Reading the interface of a minibinder for a YceI family protein

The starting design is a helical minibinder of 65 residues, modelled with its second and third helices resting against a YceI family protein from an Acidimicrobiia bacterium.

Target: MSEITRYRLSSEQSTVTIVGETSLHPITVNVTPDGWLEAAIEEGNFVPESPLRGEVEIAVIEFRSGNPLVDRETRRRLNSKRYPTIRGDLTEVVALDGPTATVKGTITFLGREVELEGDISLIDDGASTCHLAGSGQMDVQWWGLEPPTLLVLKMEPVVTVSIDLHFEPVEEL

Starting binder: PSFREMQEIHKELAIDLIRETAARGFSAEQVLGLAAQFVQDHKEYFDDDALDELIDLLKEIFPNQ

Predicted starting complex, target first:
């Protein structure tokens, strides 16, 4: 009953969305992530006091805002050749409450690790996969990045990050 | 025309688009949107160097204030 399952992220079904507010309108960046999860899940709920581990990674070269000039400027400003990825690692389970986990993790970006706390939730969408969602705000200045000016737009330093992750069990044969 | 010649032609067309629409009083956002659409429609001809030229031109015409 309390078995930990290993999962691999289905990149084609999963998305990380980053929304930055500007002086005119928000800029929405979508990127396909990679990652894994280890969790004990029963009937759409996290098993109480069970371990929960995971990692999600996105590549800056895969950022898509719908505007290729914005995407190129983003790669230039983020120094994507030196810092090609942003990685989130789940480091601590604070609480498990049914389909919701309160967790701590680190986000490694621009050579810095920043600890964050937030909620992730299991979504019951009728699929046989593990479907996780979460949302939170981050200040890019935590990683030492000046509030970006993307081309002719002034951007707020606080961005909203959303995850919509589909994990498939890794089967042993 | 050769592929390199097509790259140069499309870059010059994008530059012309940016300059002409800015001269007609389009906002920075409107000019950026038009340039982005042109690049998207012809993306096989725009390498990173060409994109950087367009970005630098946009910053020159619309200084970040």
């Amino acid at each position: 009953m309390s078995e930990i399952t290993r999962y691999r992220l289905s990149s084609e079904q999963s998305t990380v969305t980053i929304v930055g507010e500007t002086s005119l309108h928000p800029i929405t960046v979508n990127v396909t992530p990679d990652g894994w999860l280890e969790a004990a899940i029963e009937e759409g709920n996290f098993v109480p006091e069970s371990p929960l581990r995971g990692e999600v990674e996105i590549a800056v070269i895969e950022f898509r805002s719908g505007n290729p000039l914005v995407d190129r400027e983003t790669r230039r400003r983020l120094n994507s050749k030196r810092y090609p990825t942003i990685r989130g690692d789940l480091t601590e389970v604070v609480a498990l409450d049914g389909p919701t986990a309160t967790v701590k993790g680190t986000i490694t970006f621009l050579g810095r690790e920043v600890e964050l706390e937030g909620d992730i939730s299991l979504i019951d969408d009728g699929a046989s996969t593990c479907h996780l969602a979460g949302s939170g705000q981050m200040d890019v200045q935590w990683w030492g990045l000046e509030p970006p000016t993307l081309l002719v737009l002034k951007m707020e330093p606080v961005v909203t990050v959303s995850i919509d992750l589909h994990f498939e069990p890794v089967e042993e044969l | 025309p050769s592929f390199r010649e097509m790259q140069e032609i499309h870059k010059e067309l994008a530059i012309d688009l940016i300059r002409e629409t800015a001269a007609r009083g389009f906002s920075a956002e409107q000019v950026l949107g038009l340039a982005a659409q042109f690049v998207q429609d012809h993306k096989e001809y725009f390498d990173d160097d060409a994109l950087d030229e367009l970005i630098d031109l946009l910053k020159e015409i619309f200084p970040n204030q």

On the target, the site includes a helix running from P68 to R77, the loop before it, and loops around L24 and L151. The binder's L51, L54 and I55 gather on target L69, while its D48, D52 and D56 form salt bridges among target R72, R75 and R76. Below, residues numbered above 65 always belong to the target, and mutations are always in the binder.

Every structure and every effect on binding here comes from a computer model, with nothing measured. Each mutant is built from and compared with the parent sequence, the best design up to that point.

Does E29R with K59Q make a better predicted binder? No, it's about the same. R29 still touches target L24 but loses target H25, and Q59 trades a salt bridge with E73 for contact with L151. The old lysine also sat near the positive R76, so its attraction may have been partly cancelled by repulsion.

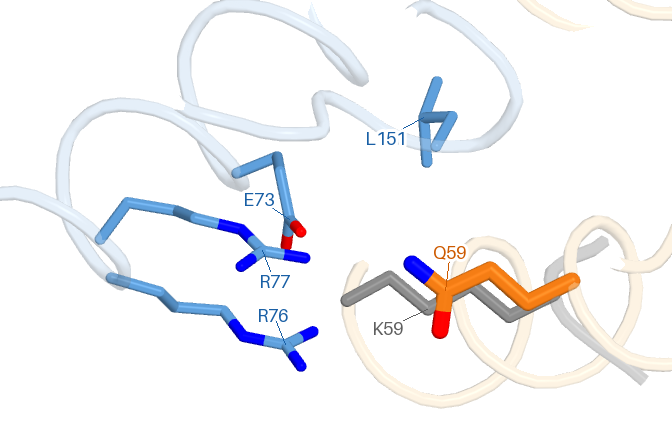
K59Q near target E73, R76 and L151, with the old side chain gray, the new one orange and the target's residues blue. Each close-up shows one of several predicted models, with close polar atoms joined by dashes; the text follows the consensus of the predictions, so the two can differ.

Would L32I, D52Y and N64T disrupt binding? Yes, predicted binding is weaker. I32 keeps L151 but no longer reaches L69 or V152. Y52 lies against R72 and R76 and hydrogen bonds to the backbone of R72, yet it cannot form the aspartate's salt bridges. T64's new contacts with T149 and K154 apparently don't make up the difference.

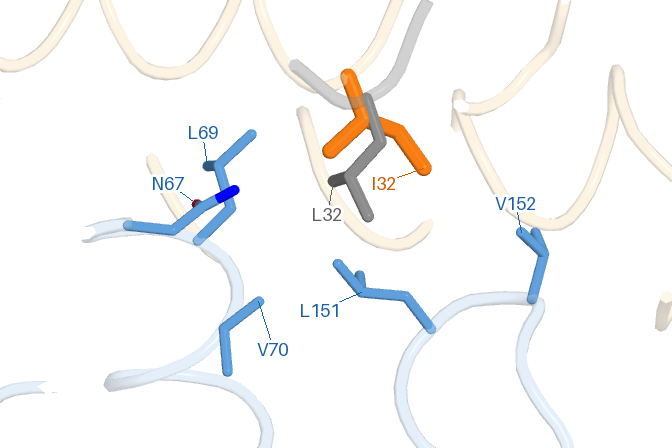
L32I beside target L69, L151 and V152.

Where does the Q40I, L51I, F62L mutant stand against the parent sequence? Level with it in the model. I51 still meets L69 and R72, L62 still meets V152, and I40 settles against P68. Positions 51 and 62 seem to accept a similar hydrophobic side chain.

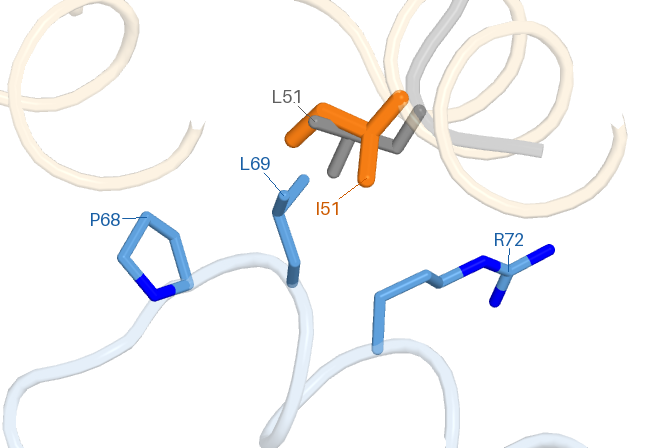
L51I with target P68, L69 and R72.

Do D48E, D52L and I55M improve predicted binding? No, they make it far worse, and the model cannot place the binder with confidence. In the parent sequence, these positions surround R72, with the aspartates pairing with its charge and I55 also covering L69 and L151. Losing an acid while reshaping its neighbors may be too much for this patch.

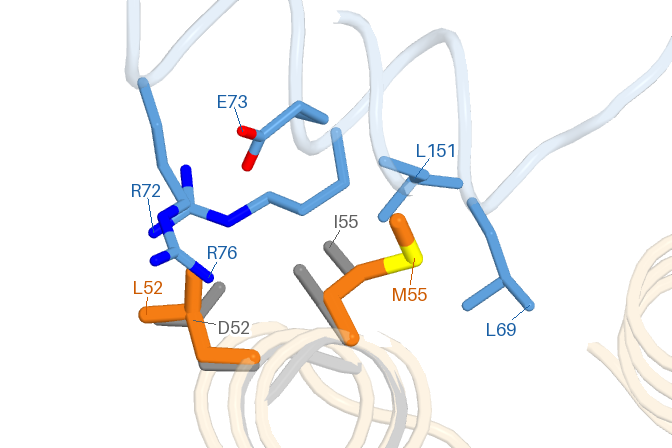
I55M and D52L, laid onto the earlier design's pose, near target L69, R72 and R76.

Would E29H, L32M and L51Y disturb the modelled binding? Yes, severely, leaving no reliable pose to inspect. A tyrosine may be too bulky where the binder's L51 fits against L69 and R72, but the mutations facing the target's loops could also be responsible.

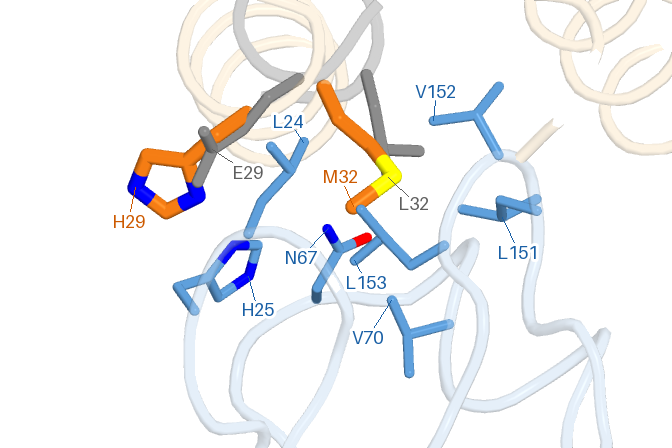
L32M and E29H near target L24, H25, L151 and V152.

How does E29F with K59D compare with the parent sequence? The prediction is about even. F29 leans on target L24 and H25 without the glutamate's hydrogen bond, and D59 puts a negative charge near E73. That even a charge reversal is tolerated suggests the lysine's salt bridge is worth little.

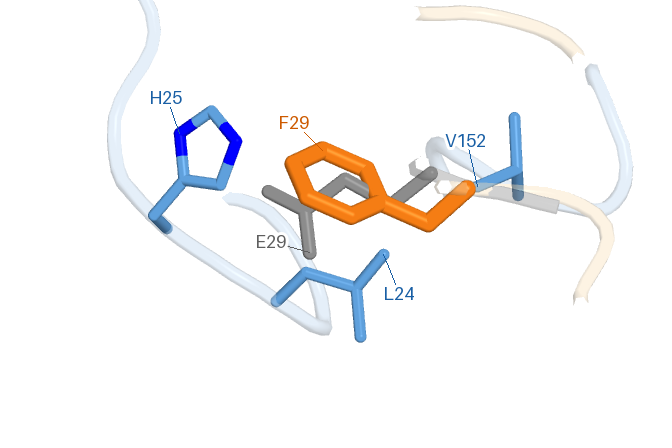
E29F beside target L24 and H25.

Do E29R, L58A and F62H make a better binder? No, the model expects a far worse one. R29 keeps only target L24, as it did when tolerated earlier, so suspicion falls on the other mutations. The binder's L58 grazed L69 and V152, and F62 rested on V152, whereas neither replacement holds a steady contact. Hydrophobic bulk here may support both the interface and the binder's own fold.

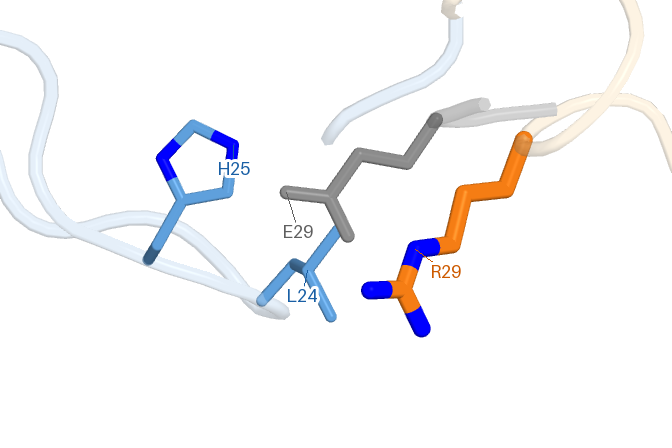
E29R beside target L24 and H25.

Would E29G and D52E disrupt binding? Yes, predicted binding falls sharply and the pose becomes uncertain. Glycine removes the side chain that touched target L24 and H25, and it tends to destabilize helices. Glutamate keeps the charge facing R72 and R76 but carries it farther out. Either could be the cause.

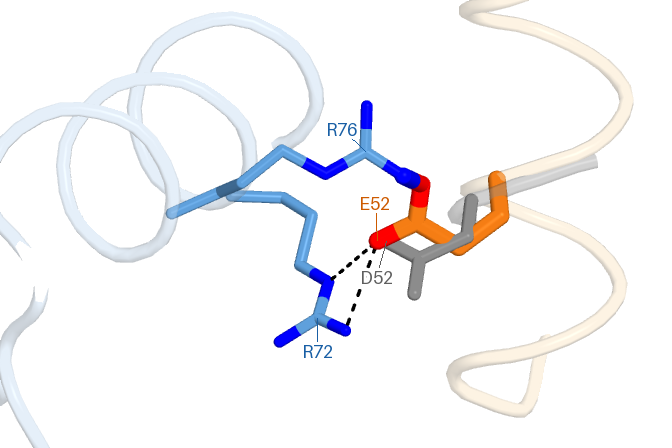
D52E with target R72 and R76.

Where does A36M with K59Y stand? Ahead of the parent sequence in predicted binding. M36 reaches past N67 to V70, and its backbone hydrogen bonds to N67. Y59 packs against E73, L151 and V152 while hydrogen bonding to E73 and the backbone of L151. A ring tipped with a hydroxyl seems well suited to this partly greasy, partly polar spot, though the mutations share the credit. Both enter the parent sequence.

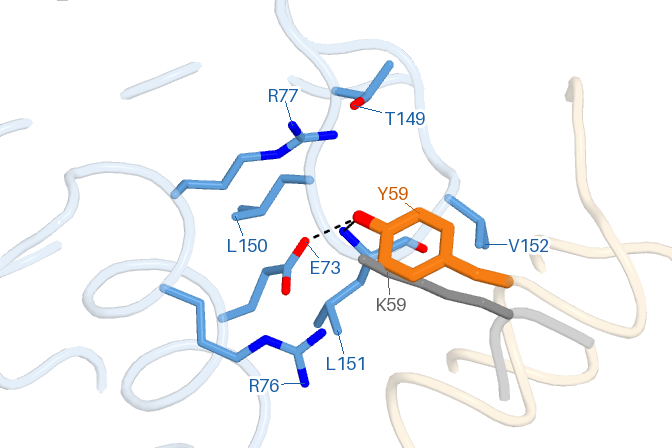
K59Y among target E73, R76, L151 and V152.

Do I55F and L58Y strengthen predicted binding? No, they weaken it greatly, and no dependable pose emerges. I55 already fits closely among L69, R72, E73, R76 and L151, with L58 just brushing V152. Aromatic rings at both positions may simply overfill the space.

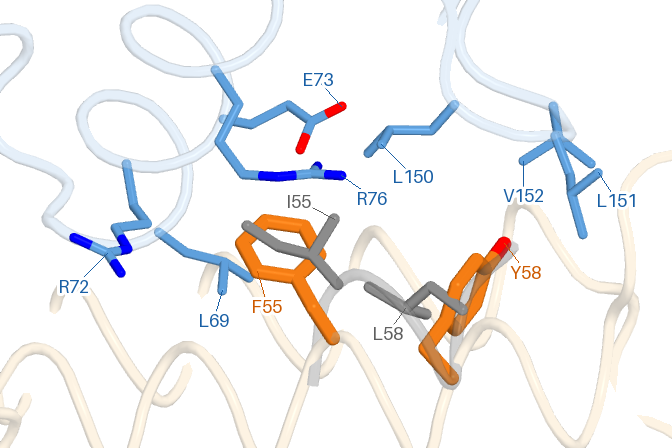
I55F and L58Y near target L69, R72, L151 and V152.

Would K43E, I55V and Y59F harm binding? Yes, the modelled binding suffers. E43 touches P68 just as the lysine did, but the shorter V55 loses L69, R72 and E73. F59, lacking the hydroxyl, gives up the tyrosine's hydrogen bonds and also slips off V152. Small trims at 55 and 59 probably matter more than the charge at 43.

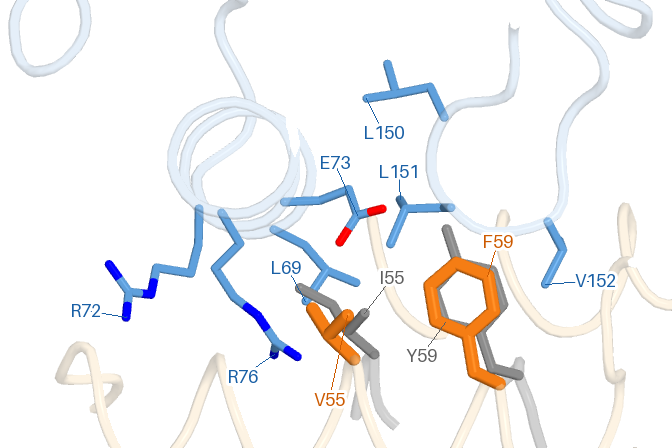
I55V and Y59F near target L69, R72, E73 and L151.

Where do D52W and Q65Y leave the design? Far behind the parent sequence, by prediction. W52 lies against R72 and R76 without their salt bridges, and the binder's D48 loses its bridge to R75. Y65 gains V152 and K154, but extra contact at the tail seems a poor exchange for charge pairing at the arginines.

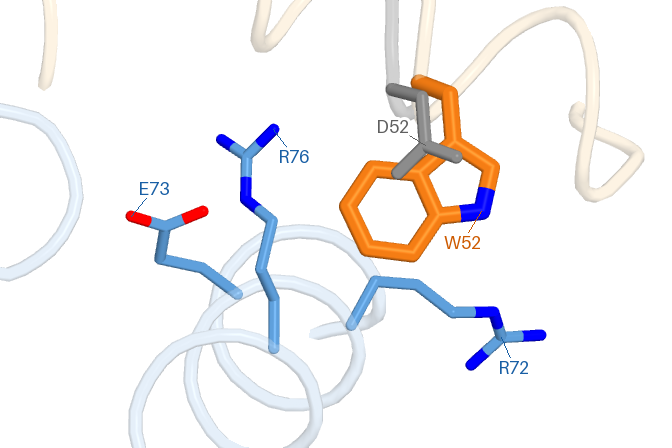
D52W with target R72, E73 and R76.

Do L32F and M36R make a better predicted binder? No, it's essentially no different. F32 keeps L151 and swaps L153 for V152. R36 retains V70 and the backbone hydrogen bond to N67, and it reaches L151 and L153, hydrogen bonding to the backbone of L151. Arginine's long stem may stand in for methionine. Meanwhile the binder's Y59 and F62 lose V152, perhaps offsetting any gain.

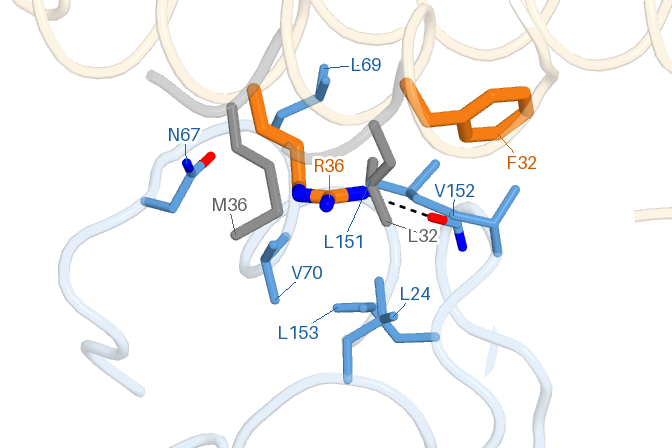
M36R and L32F near target N67, V70, L151 and L153.

Would L32F, D48E and D52G disrupt binding? Yes, the model has it weakening. F32 sits as it did when tolerated with M36R, and E48 preserves the salt bridges to R72 and R75. The likeliest culprit is G52, which only skims R72, forms no salt bridges and may loosen the helix. The binder's L54 also loses L69.

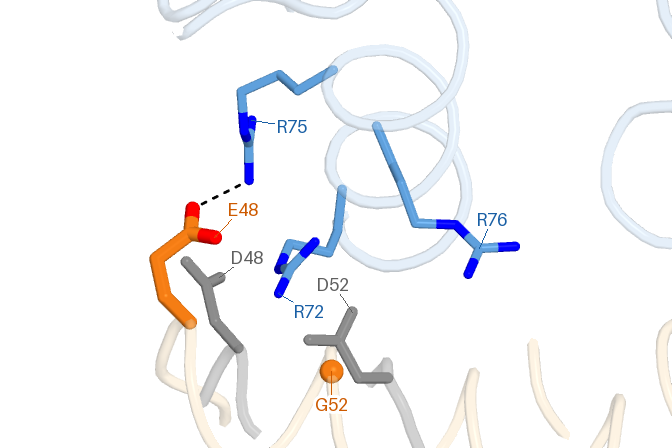
D48E and D52G facing target R72, R75 and R76.

How does the M36L, D48Q, I55H mutant compare? It is predicted to trail the parent sequence by a wide margin. L36 keeps N67 and V70 and adds L69, but the uncharged Q48 hardly reaches R72 and R75. H55 hydrogen bonds to E73 and R76 while abandoning L69 and R72. These polar contacts apparently cannot replace the lost salt bridges and hydrophobic fit.

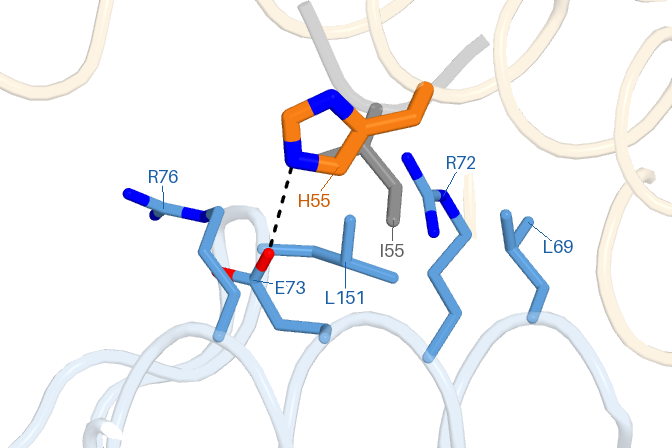
I55H among target L69, R72, E73, R76 and L151.

Do L32A, Q37E and Q40N make a better binder? Yes, in the model they do. A32 touches only L153, while M36 picks up the L151 contact that the leucine held and Y59 gains a hydrogen bond to the backbone of V152. E37 and N40 merely brush the area around N67, and the glutamine's hydrogen bond from position 40 is gone. The smaller residue at 32 may let the target's loop settle closer, though no mutant tests it alone. All three join the parent sequence.

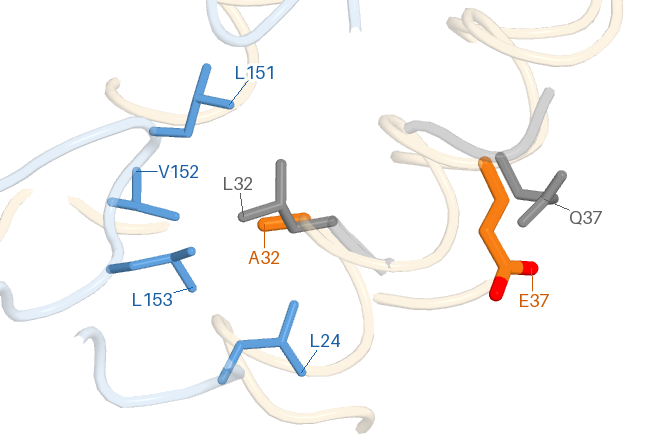
L32A and Q37E near target L24, L151, V152 and L153.

Would A32R and D48P disrupt binding? Yes, it is predicted to weaken. R32 touches more of the loop, from L151 to L153, but the binder's E29 loses target S23 and L153. P48 forfeits the salt bridges to R72 and R75. Since phenylalanine was once tolerated at 32, the missing acid is a likelier explanation than size alone.

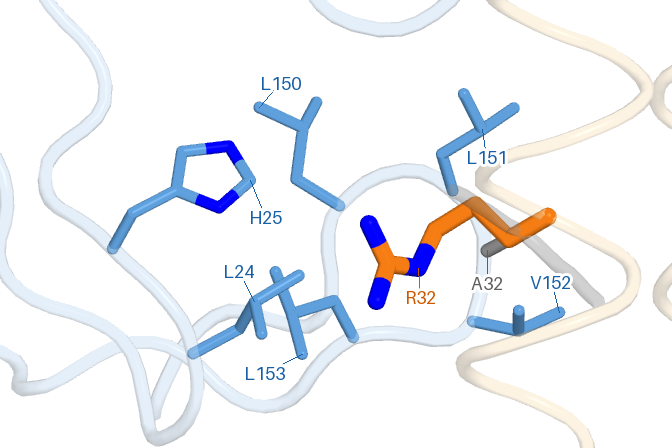
A32R beside target L151, V152 and L153.

Where does E29Y with Y59L stand? Behind the parent sequence in computed binding. Y29 keeps touching target S23 and L153 but drops target L24 and the hydrogen bond to S23. L59 only grazes V152, giving up the tyrosine's hold on E73 and L151. Position 29 accepted a ring earlier, so the loss at 59 probably weighs more.

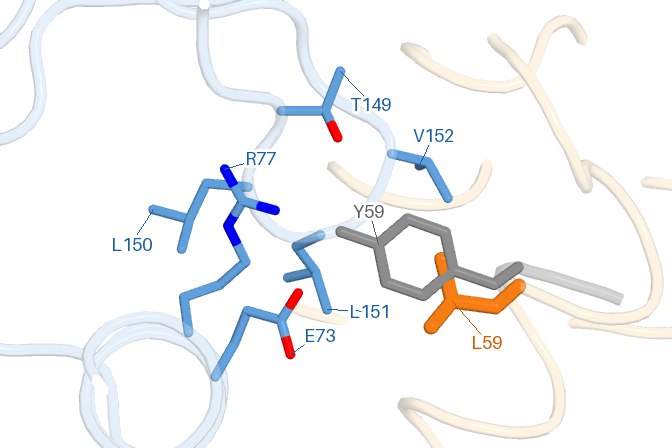
Y59L near target E73, L151 and V152.

The best design overall carries L32A, A36M, Q37E, Q40N and K59Y. It is predicted to bind far better than the starting design, and the model is confident in its interface.

Final binder: PSFREMQEIHKELAIDLIRETAARGFSAEQVAGLAMEFVNDHKEYFDDDALDELIDLLYEIFPNQ

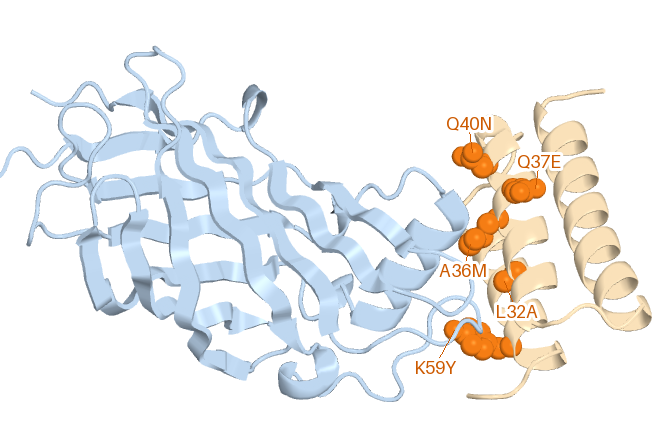
The whole final complex, with the target pale blue, the binder pale orange and the side chains that differ from the start as orange spheres.

For this target, the predictions favor a closely fitted hydrophobic center bordered by acids. Keep isoleucine at binder position 55, between L69 and L151, supported by V39, L54 and a leucine or isoleucine at 51. Keep D48, D52 and D56 facing the target's arginines. Every mutant altering 48, 52 or 55 fares worse, although always with other mutations present.

Toward the target's loops, the model prefers tyrosine at 59, which both packs and hydrogen bonds, and a long side chain such as methionine at 36, with a small alanine at 32. Leucine at 58 and phenylalanine or leucine at 62 are worth retaining, while 29 looks more forgiving. Avoid removing the acids, putting rings at 51, 55 or 58, shrinking 55 or 58, or counting on new contacts at the binder's tail to repay losses in the center.